Mutating a nanobody against a Chitinophaga DUF306 protein

The target was a DUF306 domain-containing protein from Chitinophaga, possibly one domain of a longer protein.

Target sequence: MKRMFVMGCLLAAVSTWTACSHSKSATGATSNATSENPSLLYDKDWRLVSMQGELVDTAGMHRIPAIRFGKSDHRVSGNGGCNGMGGTFTVTGDKLHFSPLISTKMACPNLDVENKYFKLLDQATRFEVSEGRLELFNDSGSILLFANP

Starting nanobody: DVQLVESGGGSVQAGGSLRLSCAASGKTSGLFIMGWFRQAPGKEREGVAAGFTFKDETYYADSVKGRFTVSLDNAENTVYLQMNSLKPEDTALYYCAAYGFDRSDRDDPEYYEYWGQGTQVTVSS

Co-folded model of the target and the binder:
């Protein structure tokens, strides 16, 4: 049933069991709540949901801010609502490094969301991905949450 | 190095149309973005329209949306600007720009940008 259930053991953290059990509680599971399948990152259009825990208001935007990671060419690209942006990236484990990101530099009447989004992207150093969910982090914690419907 | 050659500028009456083109040559494999900027006398250079070289996504300044269309020919590394419903305030020197990264053996890829010499567009009332 749910992870918690195994808890019926559901709960014992490190294990109530003898040392010889495989404590599936917590479980030996590599925590796949983290990025155990990094292939989920690539070649998908990730749409921005929140910045630093605040939902992004997309009403009135012509485009929902987004990001895509190209597997074969290692190009990152996306948009912040008004402008496109892109660069290159590298991934090692759960670590993420962007080249300097470049943008199309168009003037638009309201750039508050885009400017914050691009600034946070520039800080990203780590990611976690699972089906339909991508989260980016800087050294202080979670900065950006994306969905892929 | 990348060289950019613009063409298609000229004079037209308000309401008219022009089509600009810009061909990139040289080491173009690292290009990410090509597009158009403009500078009217006494004003700062401003972005007009641009797109990615590797996917069909284009971006516009609000002042030209619905009148201008940027398109890229992937095979020829050429960017076009179709300008319709031209207004006197569209009068400016129009520059082609290309942006990208040098992906040689460096630990960090180097950003580069190239600019054309500009082509004049004059819209008379």

The site combined target strands around Arg75 to Asn79 and Gly84 to Thr88 with loops carrying Arg63 and Ser99 to Lys105. Residues were numbered sequentially along each chain, not by an antibody scheme. In the starting binder, CDR1 lay against target Arg75 and Ile102 to Thr104, CDR2 reached target Ser77, Gly84 and Arg63, and CDR3 met target Ser99, Pro100 and Ile102.

All structures and binding changes were computed, not measured. Each variant was made from, and compared with, the best design so far, called the template.

1. Y59F, in CDR2, left predicted binding about the same. Binder Tyr59 had hydrogen-bonded to target Arg63 and rested against target Arg63, Asn79, Asn83, Gly84 and Thr104. Phenylalanine kept these neighbours but lost the hydrogen bond. Binder Glu57 gained a salt bridge to target Arg63, while CDR1 lost some packing. The hydroxyl appeared dispensable, and the starting design remained the template.

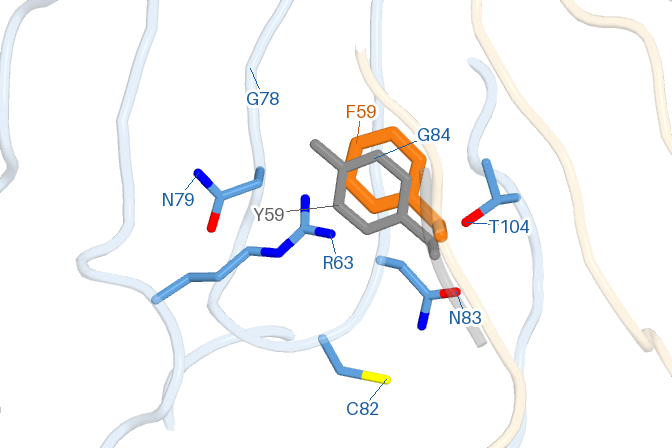
Y59F is shown near target Arg63, Asn83 and Thr104, with the old side chain gray, the new one orange and target residues blue. Throughout, dashed lines are the polar contacts of just the one model drawn; some don't hold up in repeat predictions, and the text doesn't count them.

2. L31P, Y59W and G100V together made predicted binding much weaker. Binder Leu31 in CDR1 and Gly100 in CDR3 had only grazed target Arg75 and Ile102, respectively, whereas Tyr59 had been well surrounded. The variant could not be placed reliably on the target. A larger ring or new backbone restrictions could have been responsible, but their effects could not be separated.

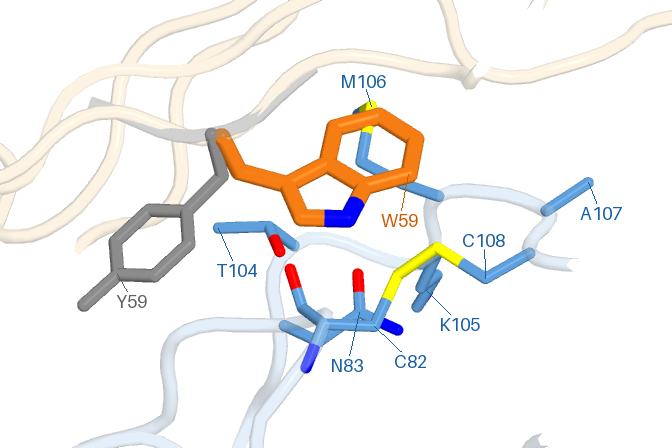
Y59W is shown near target Asn83, Thr104 and Met106, with the variant laid onto the earlier design's pose.

3. E113Q, in CDR3, was strongly disfavored by the calculation. Binder Glu113 had made marginal contact with target Lys105, and glutamine had no consistent partner. Removing a negative charge near that lysine may have cost some attraction, but the contacts did not explain so large a drop.

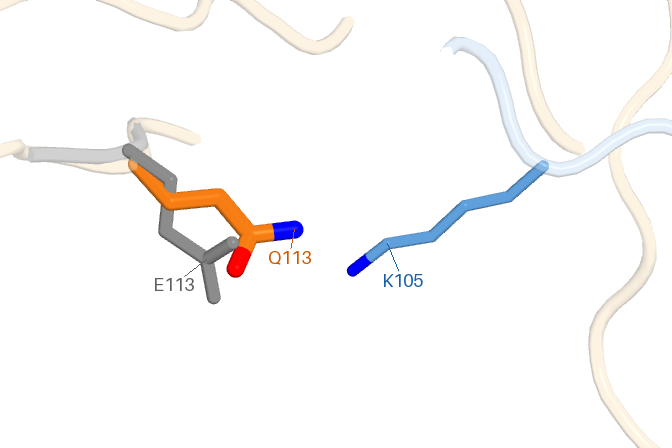
E113Q is shown beside target Lys105.

4. With Y59M, predicted binding was much weaker. The tyrosine had filled a space between target Arg63, Asn83, Gly84 and Thr104, and the methionine variant gave no dependable arrangement of the complex. Since phenylalanine had been tolerated, this spot probably suited a flat ring of that size better than a flexible hydrophobic chain.

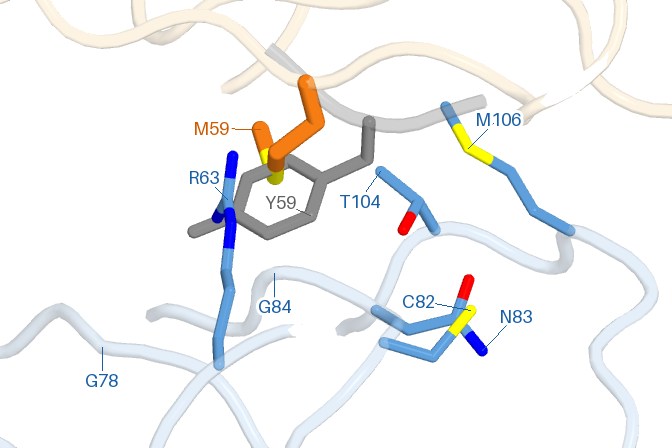
Y59M is shown among target Arg63, Asn83, Gly84 and Thr104.

5. The combination of F32Y, D108F and E113L was strongly disfavored by the calculation. In CDR1, binder Tyr32 kept the phenylalanine's contacts with target Arg75, Gly86 and Gly87, lost Thr88 and added a hydrogen bond to the Gly87 backbone. In CDR3, position 108 had no lasting target contact before or after, Leu113 lost the faint contact with target Lys105, and Tyr99 gained packing against target Ile102. Given variant 3, losing Glu113 was a plausible contributor, though it was not isolated here.

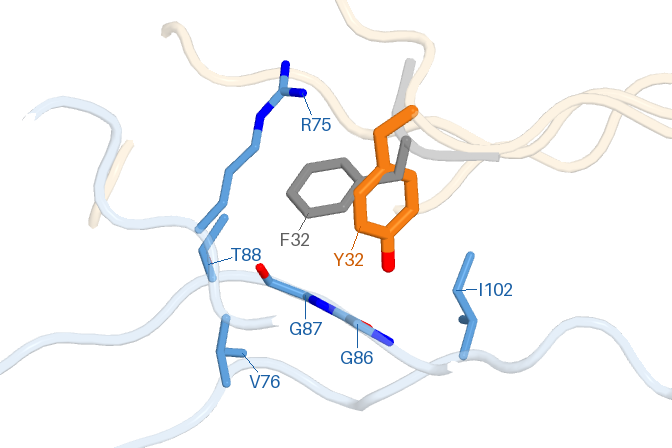
F32Y is shown with target Arg75, Gly86, Gly87 and Thr88.

6. F101M, in CDR3, made no appreciable difference to predicted binding. Binder Phe101 had lain against target Gly87, Ser99, Pro100 and Ile102, whereas methionine met Gly87 and Thr88. Binder Phe32 lost several contacts but, along with Tyr99, now covered target Ile102, and binder Arg103 reached target Thr88. This repacking may have compensated for the missing ring. The mutation was not kept.

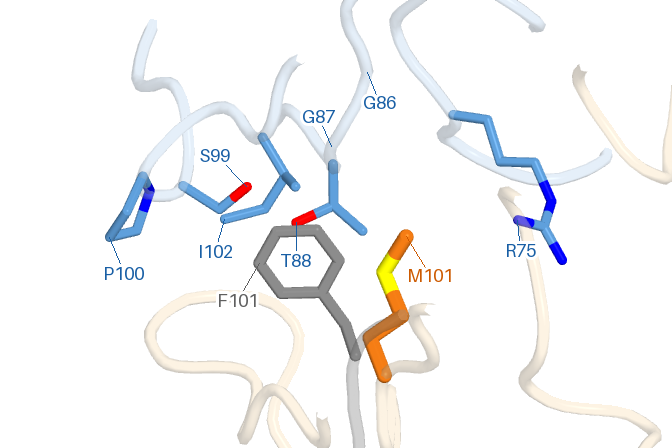
F101M is shown with target Gly87, Thr88, Pro100 and Ile102.

7. I33T, in CDR1, gave much weaker predicted binding. Binder Ile33 had sat along target Ile102, Ser103 and Thr104, and with threonine no trustworthy placement emerged. Both side chains are branched near the backbone, but threonine is smaller and polar, which suggested that this target loop needed hydrophobic bulk against it.

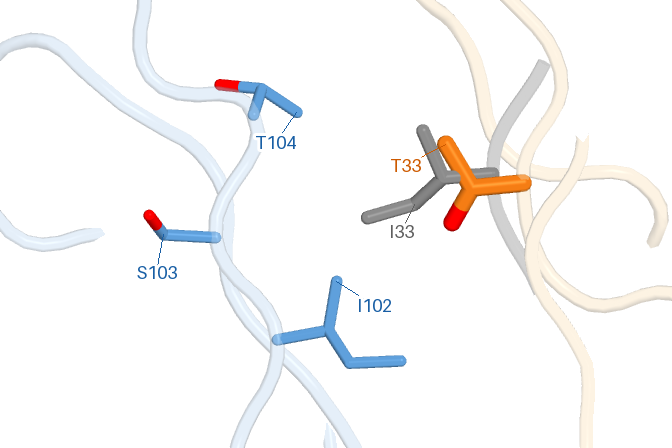
I33T is shown against target Ile102, Ser103 and Thr104.

8. Y59F, F101K and R103L were jointly disfavored by the calculation. Binder Phe59 retained most of the tyrosine's packing, but Lys101 gave up the phenylalanine's contacts and only brushed target Thr88. Binder Arg103 had hydrogen-bonded to the backbone of target Asp73 while lying near the like-charged target Arg75; leucine engaged neither. Salt bridges appeared from binder Glu57 and Glu113 to target Arg63 and Lys105, respectively. Because Y59F alone had been neutral, the CDR3 mutations were the likelier cause, perhaps through placing a charge at a largely nonpolar patch.

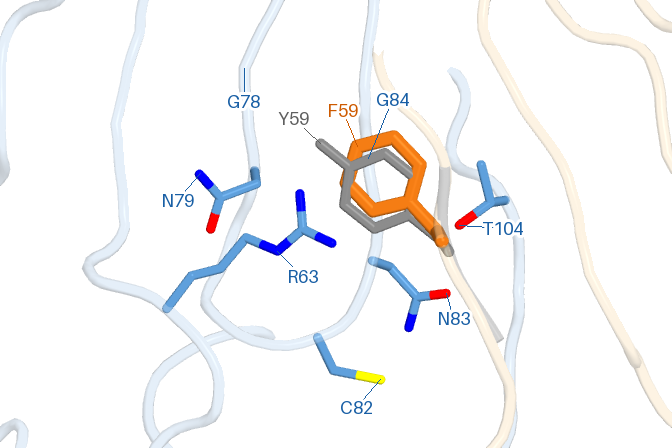
Y59F is shown with target Arg63, Asn79, Asn83 and Thr104.

9. For F54D, G100E and Y111F, predicted binding was much weaker. In the template, Phe54 of CDR2 had leaned on target Arg75 and Ser77, while Tyr111 of CDR3 and, faintly, Gly100 had touched target Ile102. The modelled complex was too uncertain to supply new contacts. Losing the ring at 54 or crowding position 100 were possible explanations.

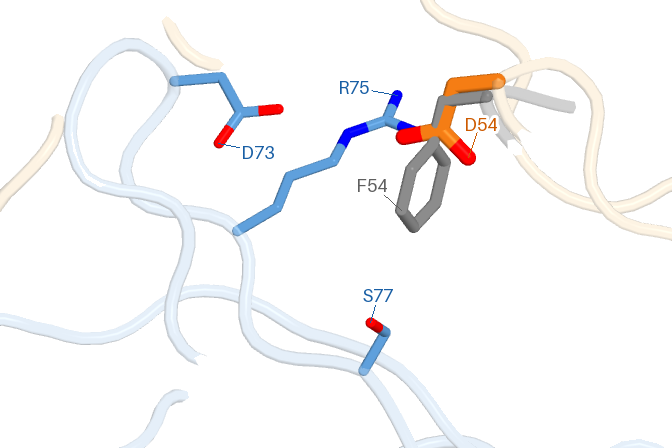
F54D is shown near target Asp73, Arg75 and Ser77.

10. I33R, F54M and Y99E were strongly disfavored by the calculation. They replaced the binder's isoleucine against target Ile102 to Thr104, its ring against target Arg75 and Ser77, and a CDR3 tyrosine at the fringe of target Ile102 and Lys105. No reliable binding geometry resulted. Poor tolerance of a long, charged residue at 33 would have fitted variant 7, but the other mutations could also have contributed.

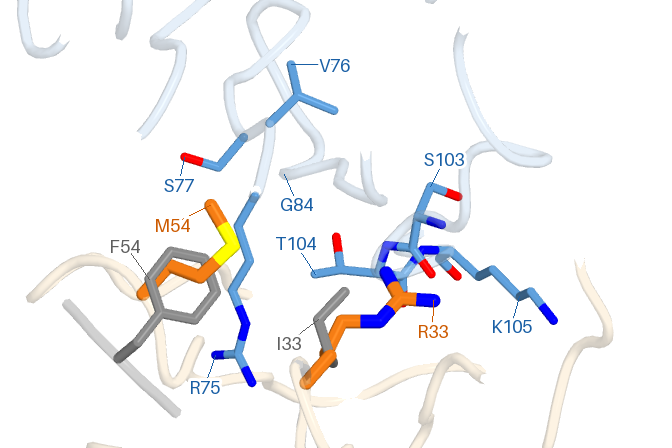
I33R and F54M are shown near target Arg75, Ser77, Ser103 and Thr104, with the variant laid onto the earlier design's pose.

11. Y111E, in CDR3, made predicted binding stronger. Binder Tyr111 had contacted target Ile102, and glutamate reached both Ile102 and Pro100. Binder Phe32 also exchanged target Thr88 for Ile102. The glutamate's methylene groups could have supplied the packing, and its charge may have suited nearby target Lys105, although no salt bridge between them appeared. This variant became the template.

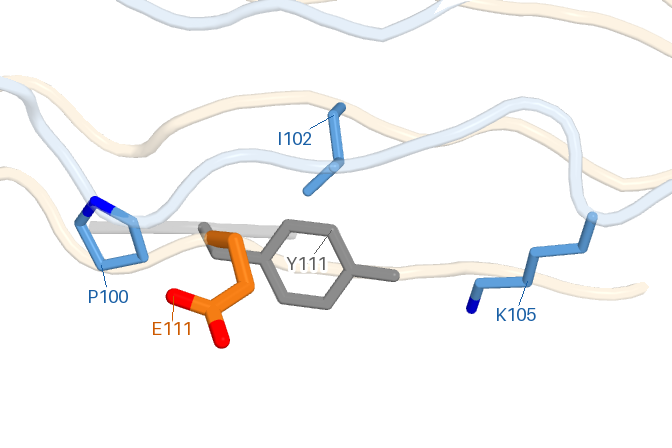
Y111E is shown with target Pro100, Ile102 and Lys105.

12. Y112T, at the next CDR3 position, was favored by the calculation. Neither tyrosine nor threonine made a persistent target contact, so the effect was presumably indirect, perhaps through the shape of the loop. Binder Asp107 gained a backbone hydrogen bond with target His97, and binder Phe101 recovered the contact with target Pro100 seen in the starting design. The template now carried Y111E and Y112T.

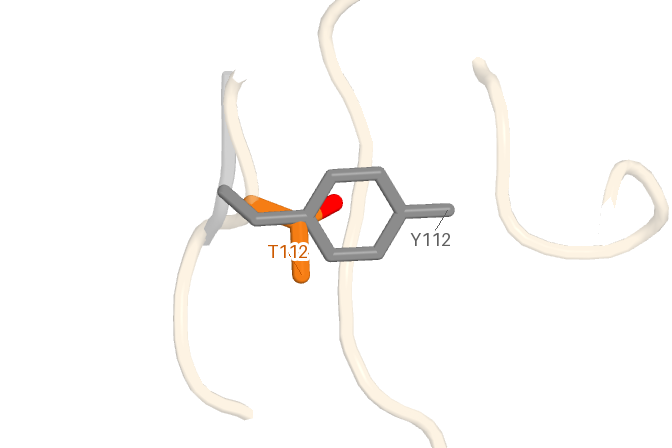
Y112T is shown with no target residue close enough to be drawn.

13. With K55V, Y99H and R103E, predicted binding was stronger. In CDR2, Val55 gave up the lysine's hydrogen bond to target Ser77 and only skimmed that residue. Binder Tyr99 had rested on target Lys105 in this template, whereas His99 lay against target Ile102. Binder Arg103, by then just touching target Thr88, gave way to a glutamate that formed a salt bridge with target Arg75. Elsewhere, binder Ser29 gained a backbone hydrogen bond with target Arg75, and binder Glu57 paired with target Arg63, while the links from binder Asp107 and Glu113 to target His97 and Lys105 were lost. The charge reversal was an appealing explanation, but no variant tested it alone. All three mutations entered the template.

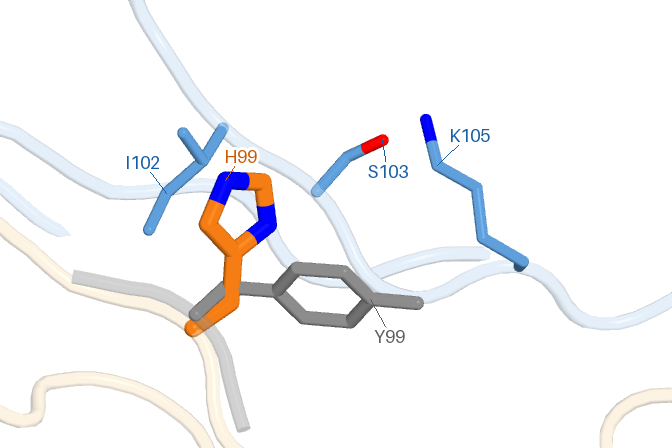
Y99H is shown near target Ile102, Ser103 and Lys105.

14. I33L, A50R and F54K led to much weaker predicted binding. Binder Ile33 and the small CDR2 residue Ala50 had both abutted target Thr104, and binder Phe54 had covered target Arg75 and Ser77. The variant's position on the target was left uncertain. Arginine may have been too large at 50, lysine may have repelled target Arg75, and leucine may have fitted differently from isoleucine. None was carried forward.

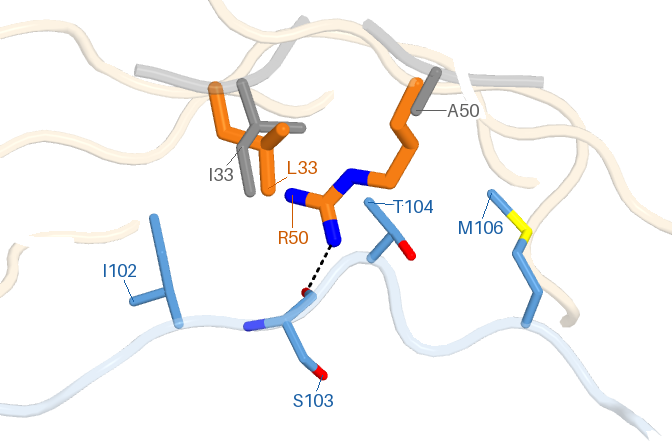
I33L and A50R are shown with target Ile102, Ser103, Thr104 and Met106.

15. S29E, F32W and F54S were disfavored by the calculation. In CDR1, Glu29 lost the serine's backbone hydrogen bond with target Arg75 and found no stable partner. Binder Trp32 kept the phenylalanine's contacts and added target Gly86, but binder Ser54 scarcely reached target Arg75 and no longer met Ser77. Binder His99 and Phe101 also lost contact with target Ile102 and Ser99, respectively. These losses apparently outweighed anything the larger ring offered, and the template was retained.

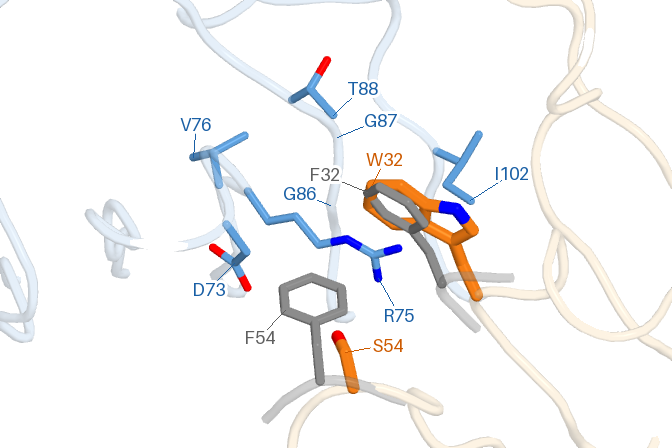
F32W and F54S are shown near target Arg75, Gly86, Gly87 and Ile102.

The best design was variant 13, which carried K55V, Y99H, R103E, Y111E and Y112T. Its predicted binding was much stronger than that of the starting nanobody, and its interface was modelled with confidence.

Final sequence: DVQLVESGGGSVQAGGSLRLSCAASGKTSGLFIMGWFRQAPGKEREGVAAGFTFVDETYYADSVKGRFTVSLDNAENTVYLQMNSLKPEDTALYYCAAHGFDESDRDDPEETEYWGQGTQVTVSS

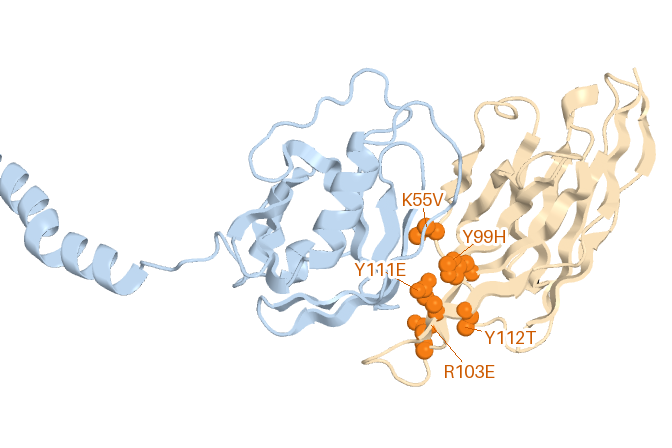
The whole final complex is shown with the target pale blue, the binder pale orange and the side chains that differ from the start as orange spheres.

Overall, the predictions favored a binder with a hydrophobic core of contacts. The clearest preferences were isoleucine at 33, against target Ile102 to Thr104, and tyrosine or phenylalanine at 59, between target Arg63 and Thr104. Binder Phe32, Phe37, Ala50, Phe52 and Phe54 also carried the interface, although none was mutated alone, and position 101 accepted either phenylalanine or methionine.

Around that core, the calculation favored glutamate at 111 and threonine at 112, plus Val55, His99 and Glu103 as a group. Acidic side chains appeared to suit this basic site where they could pair, as binder Glu57 and Glu103 did with target Arg63 and Arg75. The predictions argued against threonine at 33, methionine at 59 and neutralizing Glu113. Less certainly, since those mutations came in combinations, they also argued against removing the ring at 54 or placing positive charges at packing positions 33, 50 and 101.